# Editing an antibody against an anti-sigma factor antagonist

The target is an anti-sigma factor antagonist from Planctomycetota: MPYSLSKHGAAVVAHLTGTVSGSDWVKLIDDLDELIGRGPSRVVLDLTDLESIDSSGLGSIVQLVSRCRMRGSAVGIANPNAFVTGVLEVTRLDQWIGVSKTVDQAIADVGMTS

The starting Fv, with heavy (HC) and light (LC) chains each numbered sequentially: VH: QVQLVQSGAEVKKPGASVKVSCKASGYTFTSHAIHWVRQAPGQGLEYMGWISGEDGVTNYAQKFQGRVTMTRDTSISTVYMEVRRLRSDDTAVYYCATDLTDGDVWGQGTLVTVSS VL: DIVMTQSPSSLSASVGDRVTITCRASQNILIFLHWYQHEPGKAPKLLIYAASNLQGGVTSRFSGSGSGTDFTLTISTLQPEDFATYYCLQAYDSQPTFGGGTKVDIK

Every structure and binding outcome here is a computed prediction, not a measurement.

## LC F32M and H34W

In CDR-L1, LC F32 rests against target L58, V62, T91 and L93, while LC H34 hydrogen-bonds to the target's V90 backbone and touches its T91 and R92. Would you keep or cut methionine and tryptophan here?

Cut; predicted binding is far worse, and the starting design remains the template, our running best. No reliable pose emerges, perhaps because tryptophan overfills the histidine's space.

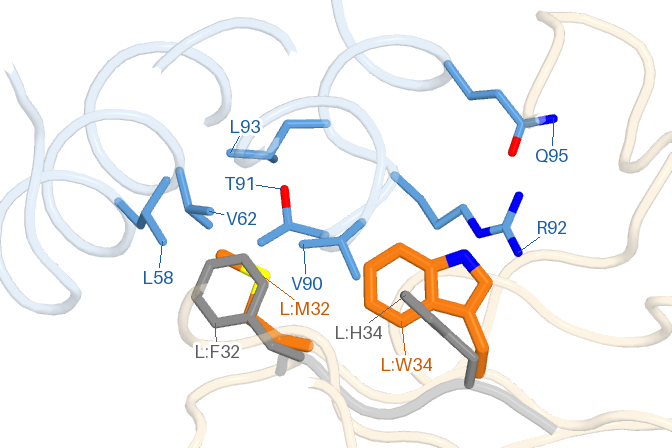
LC F32M and H34W overlaid on the template's pose near target L58, V62 and V90 to L93, with old side chains gray, new ones orange and target residues blue. These views use one predicted model apiece and draw its polar contacts as dashes; the description keeps to bonds found in a majority of the models.

## HC D55Y and D104Y, LC Y92V

HC D55 grazes target A82, HC D104 forms a salt bridge with target R92, and LC Y92 hydrogen-bonds to target S55. Say both aspartates become tyrosine and the tyrosine becomes valine: gain, loss, or no real change?

A large predicted loss. The binder's placement becomes uncertain, and removing the arginine's charge partner is a plausible cause.

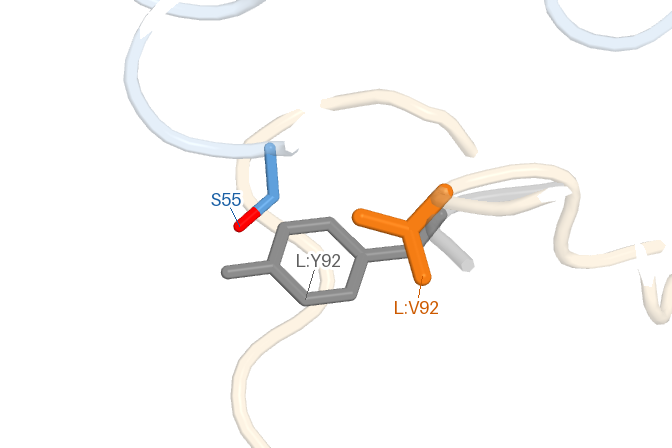
LC Y92V beside target S55.

## HC D99E, LC Y49L

HC D99 in CDR-H3 pairs with target R92 but sits near the negative target D94. Framework residue LC Y49 lies against target R92, Q95 and W96. Do glutamate and leucine improve or worsen binding?

They greatly worsen it in the prediction, leaving no dependable pose. Glutamate may preserve the repulsion, while leucine gives up a broad aromatic face.

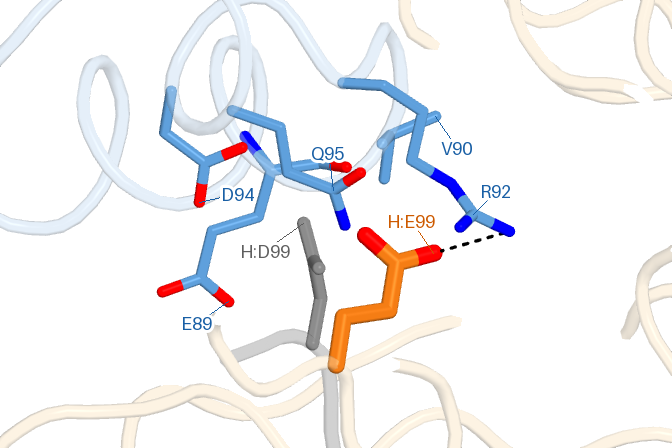
HC D99E near target E89, R92 and D94.

## HC D55L, LC Q55S and A91W

HC D55 skims target A82, LC Q55 hydrogen-bonds to target Q95, and LC A91 sits against target V90. What do leucine, serine and tryptophan, respectively, do to binding?

They weaken predicted binding sharply. There is no trustworthy pose to inspect, but tryptophan may not fit where alanine does, and serine may be too short for the hydrogen bond.

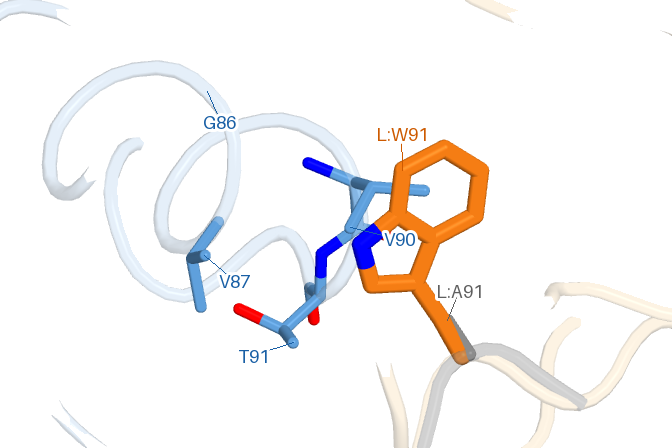
LC A91W overlaid on the template's pose near target G86, V87, V90 and T91.

## HC S31Y and L100H, LC Y49H

HC S31 brushes target T85, E89 and K101, HC L100 brushes target Q95, and LC Y49 covers target R92, Q95 and W96. True or false: a tyrosine and two histidines here would cost binding.

True; predicted binding falls steeply, with no settled pose. The smaller ring at LC 49 may cover its patch poorly, though any of the edits could contribute.

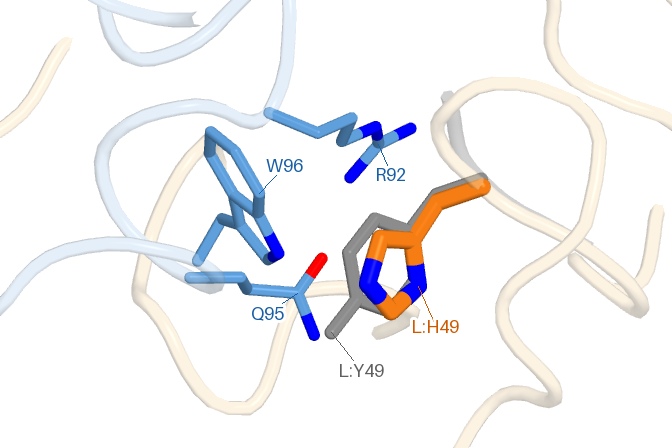
LC Y49H overlaid on the template's pose near target R92, Q95 and W96.

## HC E54S and D99L

HC E54 lightly touches target A82 and K101, and HC D99 bridges to target R92 near target D94. What is your call on serine and leucine: keep, cut, or indifferent?

Keep; predicted binding improves greatly, and this variant becomes the template. HC L99 lies against target E89 and R92, HC S54 still skims target A82, and HC T101 gains contact with target D94 and Q95. Shedding negative charge near an acidic surface probably helps, with HC D104 still available to pair with the arginine. The two edits' shares cannot be separated.

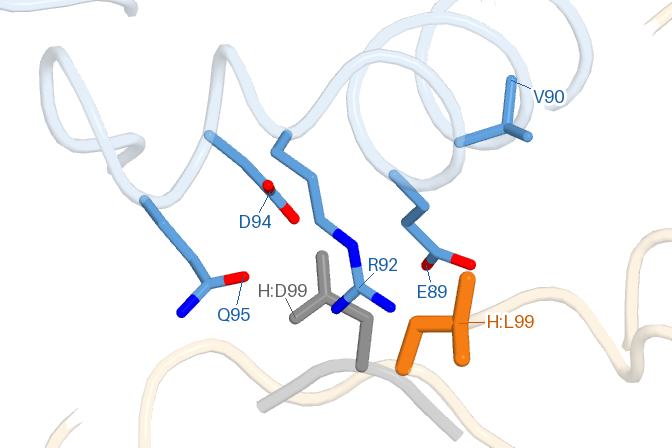
HC D99L near target E89, R92 and D94.

## HC S52T, LC Y49G

HC S52 just reaches target A82, while LC Y49 spans target R92, Q95 and W96. Suppose they become threonine and glycine: gain, loss, or neither?

A large computed loss. HC T52 sits more snugly on target A82, but LC G49 makes no lasting contact, and LC A91 and LC P96 lose touch with target T91 and V90, respectively. The missing ring is the likelier cause.

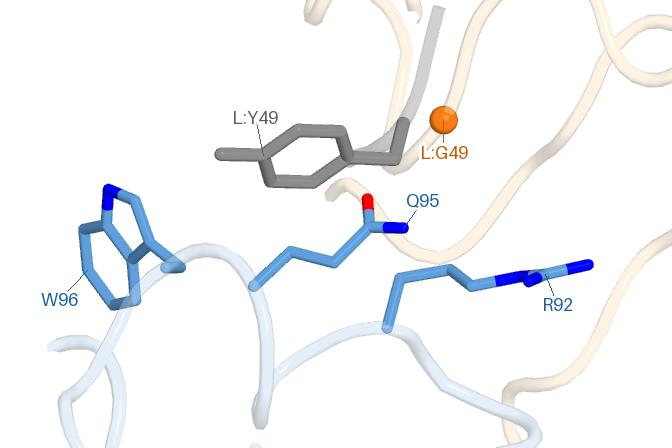
LC Y49G beside target R92, Q95 and W96.

## HC L99V and T101Q

HC L99 contacts target E89 and R92, and HC T101 contacts target D94 and Q95. Can you tell whether valine and glutamine improve or worsen binding?

They worsen modelled binding greatly. HC V99 keeps the same partners, while HC Q101 trades its packing for a hydrogen bond to the backbone of target V99. That may be a poor trade, and the shorter valine may fill its site less well.

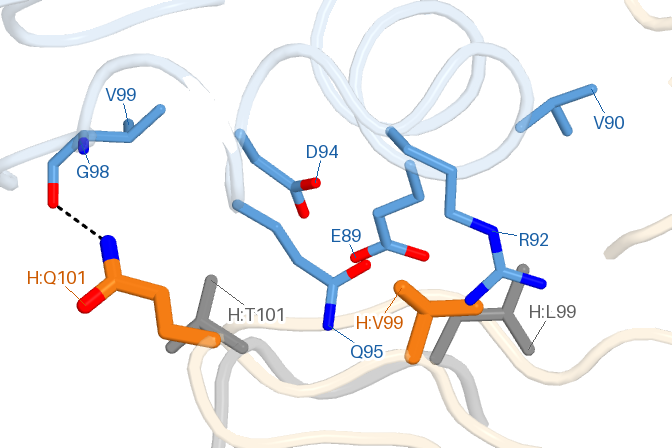
HC L99V and T101Q near target E89, R92, D94, Q95 and V99.

## HC S52T, LC F32L

HC S52 grazes target A82, and LC F32 covers target L58, V62, T91 and L93. What do threonine and leucine do to binding?

They weaken it in the prediction. HC T52 again meets target A82, but LC L32 misses target V62 and HC T101 loses target D94. Since the threonine is shared with the LC Y49G variant, shrinking LC F32 appears less costly than stripping LC Y49.

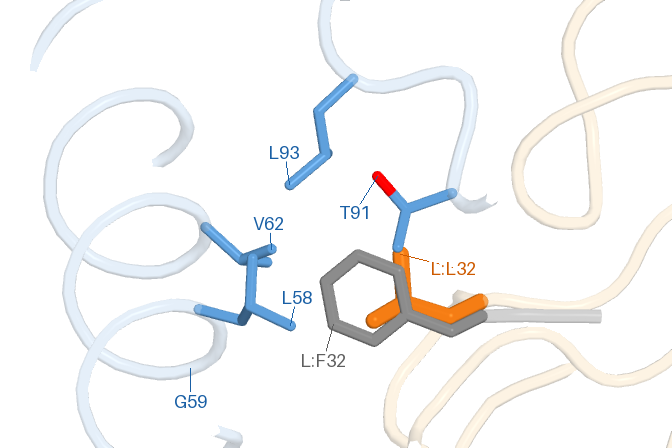
LC F32L near target L58, V62, T91 and L93.

## HC S31D, LC Y92F

In this template, HC S31 in CDR-H1 hydrogen-bonds to target K101, and LC Y92 in CDR-L3 leans on target S55. True or false: aspartate and phenylalanine would cost binding.

False; predicted binding improves, and both edits join the template. HC D31 makes a salt bridge with target K101, a plausible source of the gain. LC F92 still touches target S55, suggesting the hydroxyl is dispensable.

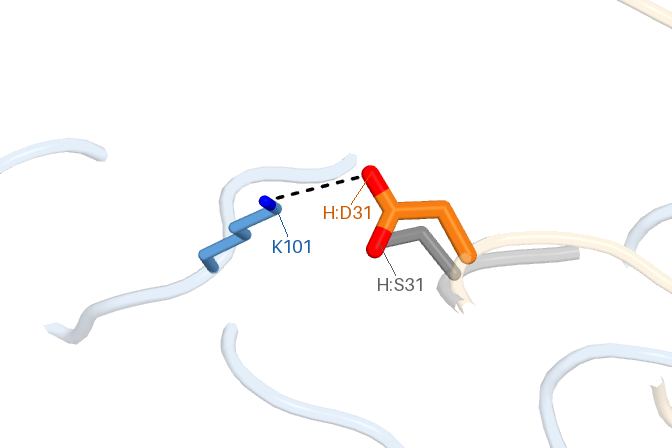
HC S31D beside target K101.

## HC D55N and T101K, LC Q95S

HC D55 skims target A82, HC T101 rests on target D94 and Q95, and LC Q95 has no consistent target partner. Would you keep or cut asparagine, lysine and serine in their places?

Keep; computed binding improves, making this the template. The contacts do not explain why: HC N55 and HC K101 only brush target A82 and Q95, respectively, and LC S95 stays unengaged. A less negative binder may suit the nearby target acids.

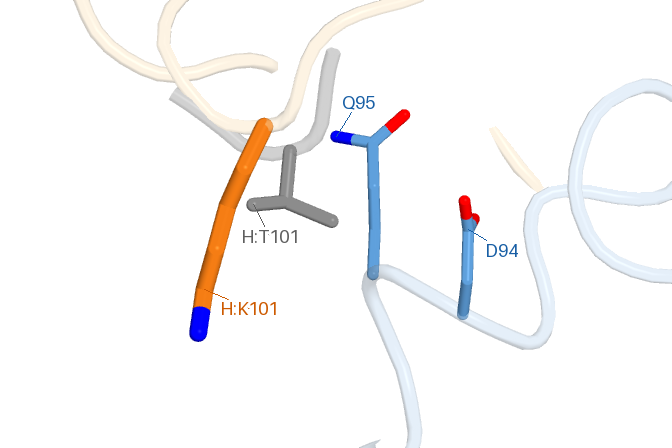
HC T101K near target D94 and Q95.

## HC D31S, S54Y and L99I

HC D31 pairs with target K101, HC S54 grazes target A82, and HC L99 meets target E89 and R92. Say we put in serine, tyrosine and isoleucine: gain, loss, or no real change?

A large predicted loss. Although HC Y54 settles against target A82 and HC I99 keeps leucine's partners, the salt bridge becomes a hydrogen bond, and LC Q55 loses its bond to target Q95. Weaker polar contacts may matter, as may isoleucine's branching near the backbone, which valine shares.

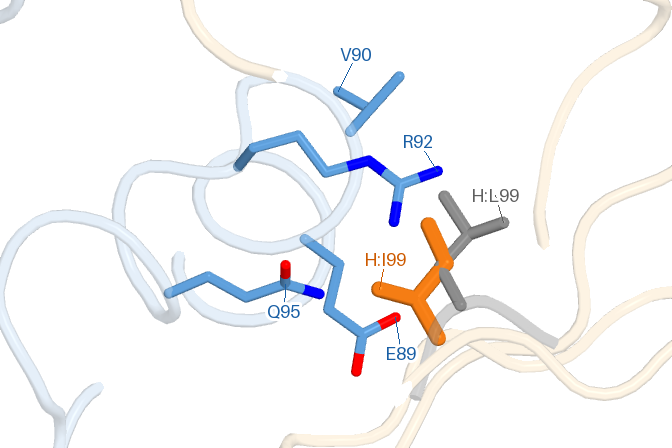
HC L99I near target E89, V90 and R92.

## HC K101T and D104Q, LC I31L

HC K101 brushes target Q95, HC D104 bridges to target R92, and LC I31 touches target V62. Do threonine, glutamine and leucine improve or worsen binding?

They worsen predicted binding severely. HC Q104 and HC T101 make only glancing contacts, and target R92 loses HC L99, LC Y36 and LC L46. LC L31 adds target W96 and the HC L100 backbone bonds to target R92, but neither compensates. The aspartate probably holds that arginine in place for its other partners.

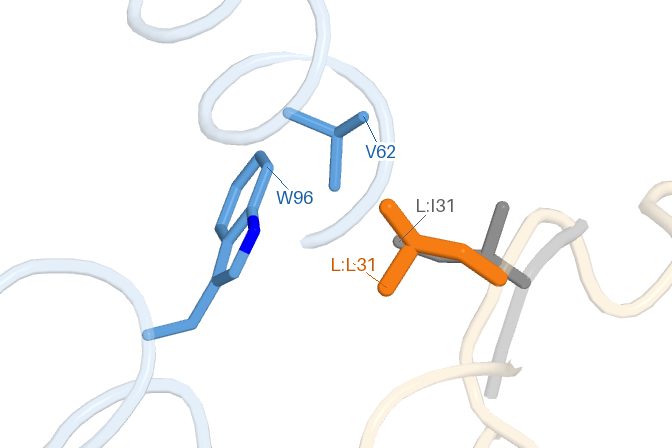
LC I31L beside target V62 and W96.

## LC F32Y and Y49W

LC F32 lies on target L58, V62, T91 and L93, and LC Y49 on target R92, Q95 and W96. What does enlarging them to tyrosine and tryptophan do?

It weakens modelled binding. Both keep their partners and add hydrogen bonds, LC Y32 to the target's L58 backbone and LC W49 to target Q95, but LC Q55 loses its own bond to that glutamine. The extra bulk may disturb a close fit.

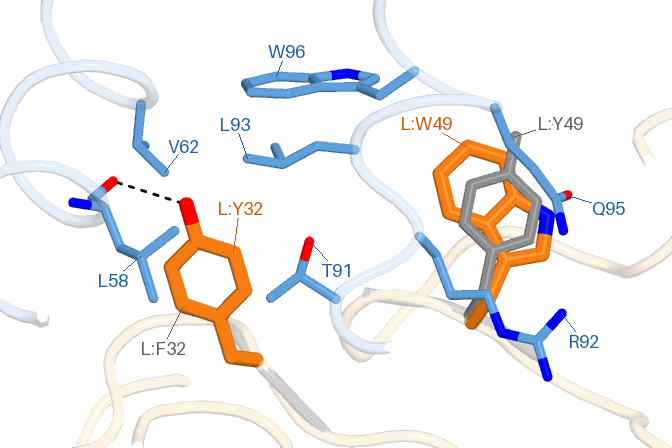
LC F32Y and Y49W near target L58, V62, R92, Q95 and W96.

## HC D31G, LC Y49E

HC D31 holds target K101, and LC Y49 covers target R92, Q95 and W96. True or false: glycine and glutamate would cost binding.

True; predicted binding drops sharply, and no credible pose remains. Glutamate could in principle pair with the arginine, but losing both a ring and an existing salt bridge probably outweighs that.

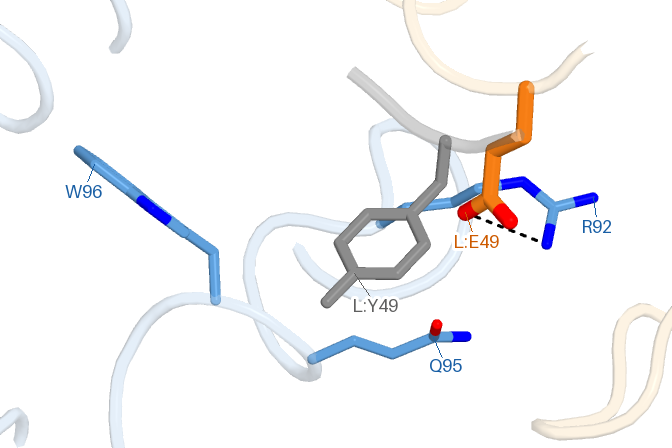
LC Y49E near target R92, Q95 and W96.

## HC A33D, LC F92L

The HC A33 backbone hydrogen-bonds to target E89, and LC F92 touches target S55. Your call on aspartate and leucine: keep, cut, or indifferent?

Cut; computed binding worsens. Both contacts survive, but HC D33 presses a negative charge against target E89. HC L99 loses that glutamate, and HC H35 and HC Y47 lose target V90, suggesting that repulsion loosens this region.

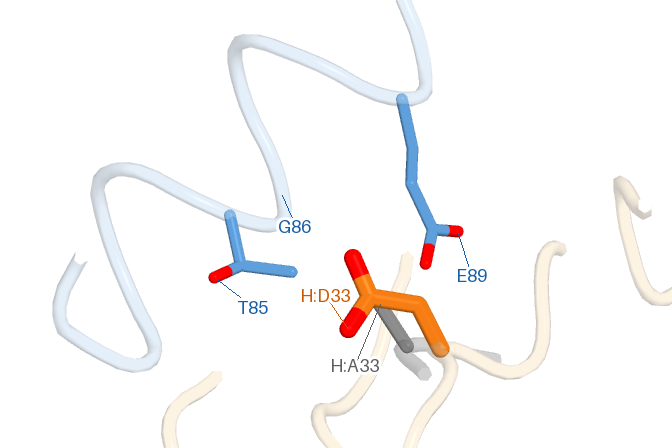
HC A33D near target T85, G86 and E89.

## HC N59Y and L99Q

HC N59 makes no stable target contact, while HC L99 rests on target E89 and R92. Suppose they become tyrosine and glutamine: gain, loss, or neither?

A predicted loss. HC Y59 finds no partner, while HC Q99 keeps the packing and hydrogen-bonds to target R92 and the target's E89 backbone. Those bonds may not repay the cost of taking a polar amide out of water.

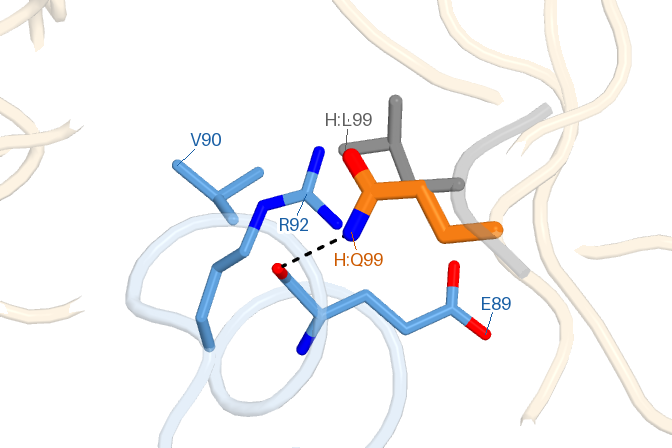
HC L99Q near target E89, V90 and R92.

## What this target wants

The best design carries HC S31D, E54S, D55N, D99L and T101K with LC Y92F and Q95S, and is predicted to bind far better than the start, with a confidently modelled interface.

Its sequence: VH: QVQLVQSGAEVKKPGASVKVSCKASGYTFTDHAIHWVRQAPGQGLEYMGWISGSNGVTNYAQKFQGRVTMTRDTSISTVYMEVRRLRSDDTAVYYCATLLKDGDVWGQGTLVTVSS VL: DIVMTQSPSSLSASVGDRVTITCRASQNILIFLHWYQHEPGKAPKLLIYAASNLQGGVTSRFSGSGSGTDFTLTISTLQPEDFATYYCLQAFDSSPTFGGGTKVDIK

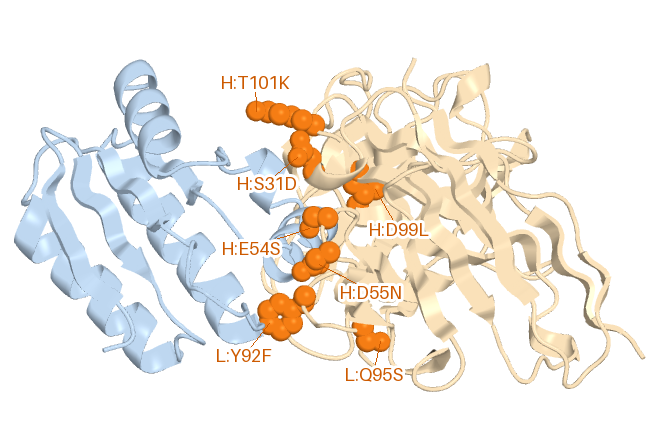
The final complex, with the target pale blue, the binder pale orange and side chains that differ from the start as orange spheres.

The predictions favor enclosing target R92 with an acid at HC 104, leucine at HC 99, a hydrogen bond from LC Y36, and packing from LC H34, L46 and Y49. They favor phenylalanine at LC 32 on the hydrophobic patch around target L58 and V62, aspartate at HC 31 facing target K101, and glutamine at LC 55 bonding to target Q95. HC H32, A33 and H35 supply hydrogen bonds to target E89, while HC W50 and V57 cover target F83.

Because the edits come in groups, advice on single positions is inference. The predictions lean against replacing LC Y49, placing acids at HC 33 or HC 99, using valine, isoleucine or glutamine at HC 99, and crowding target V90 with tryptophan at LC 34 or LC 91. They favor a close fit and matched charges over extra hydrogen bonds.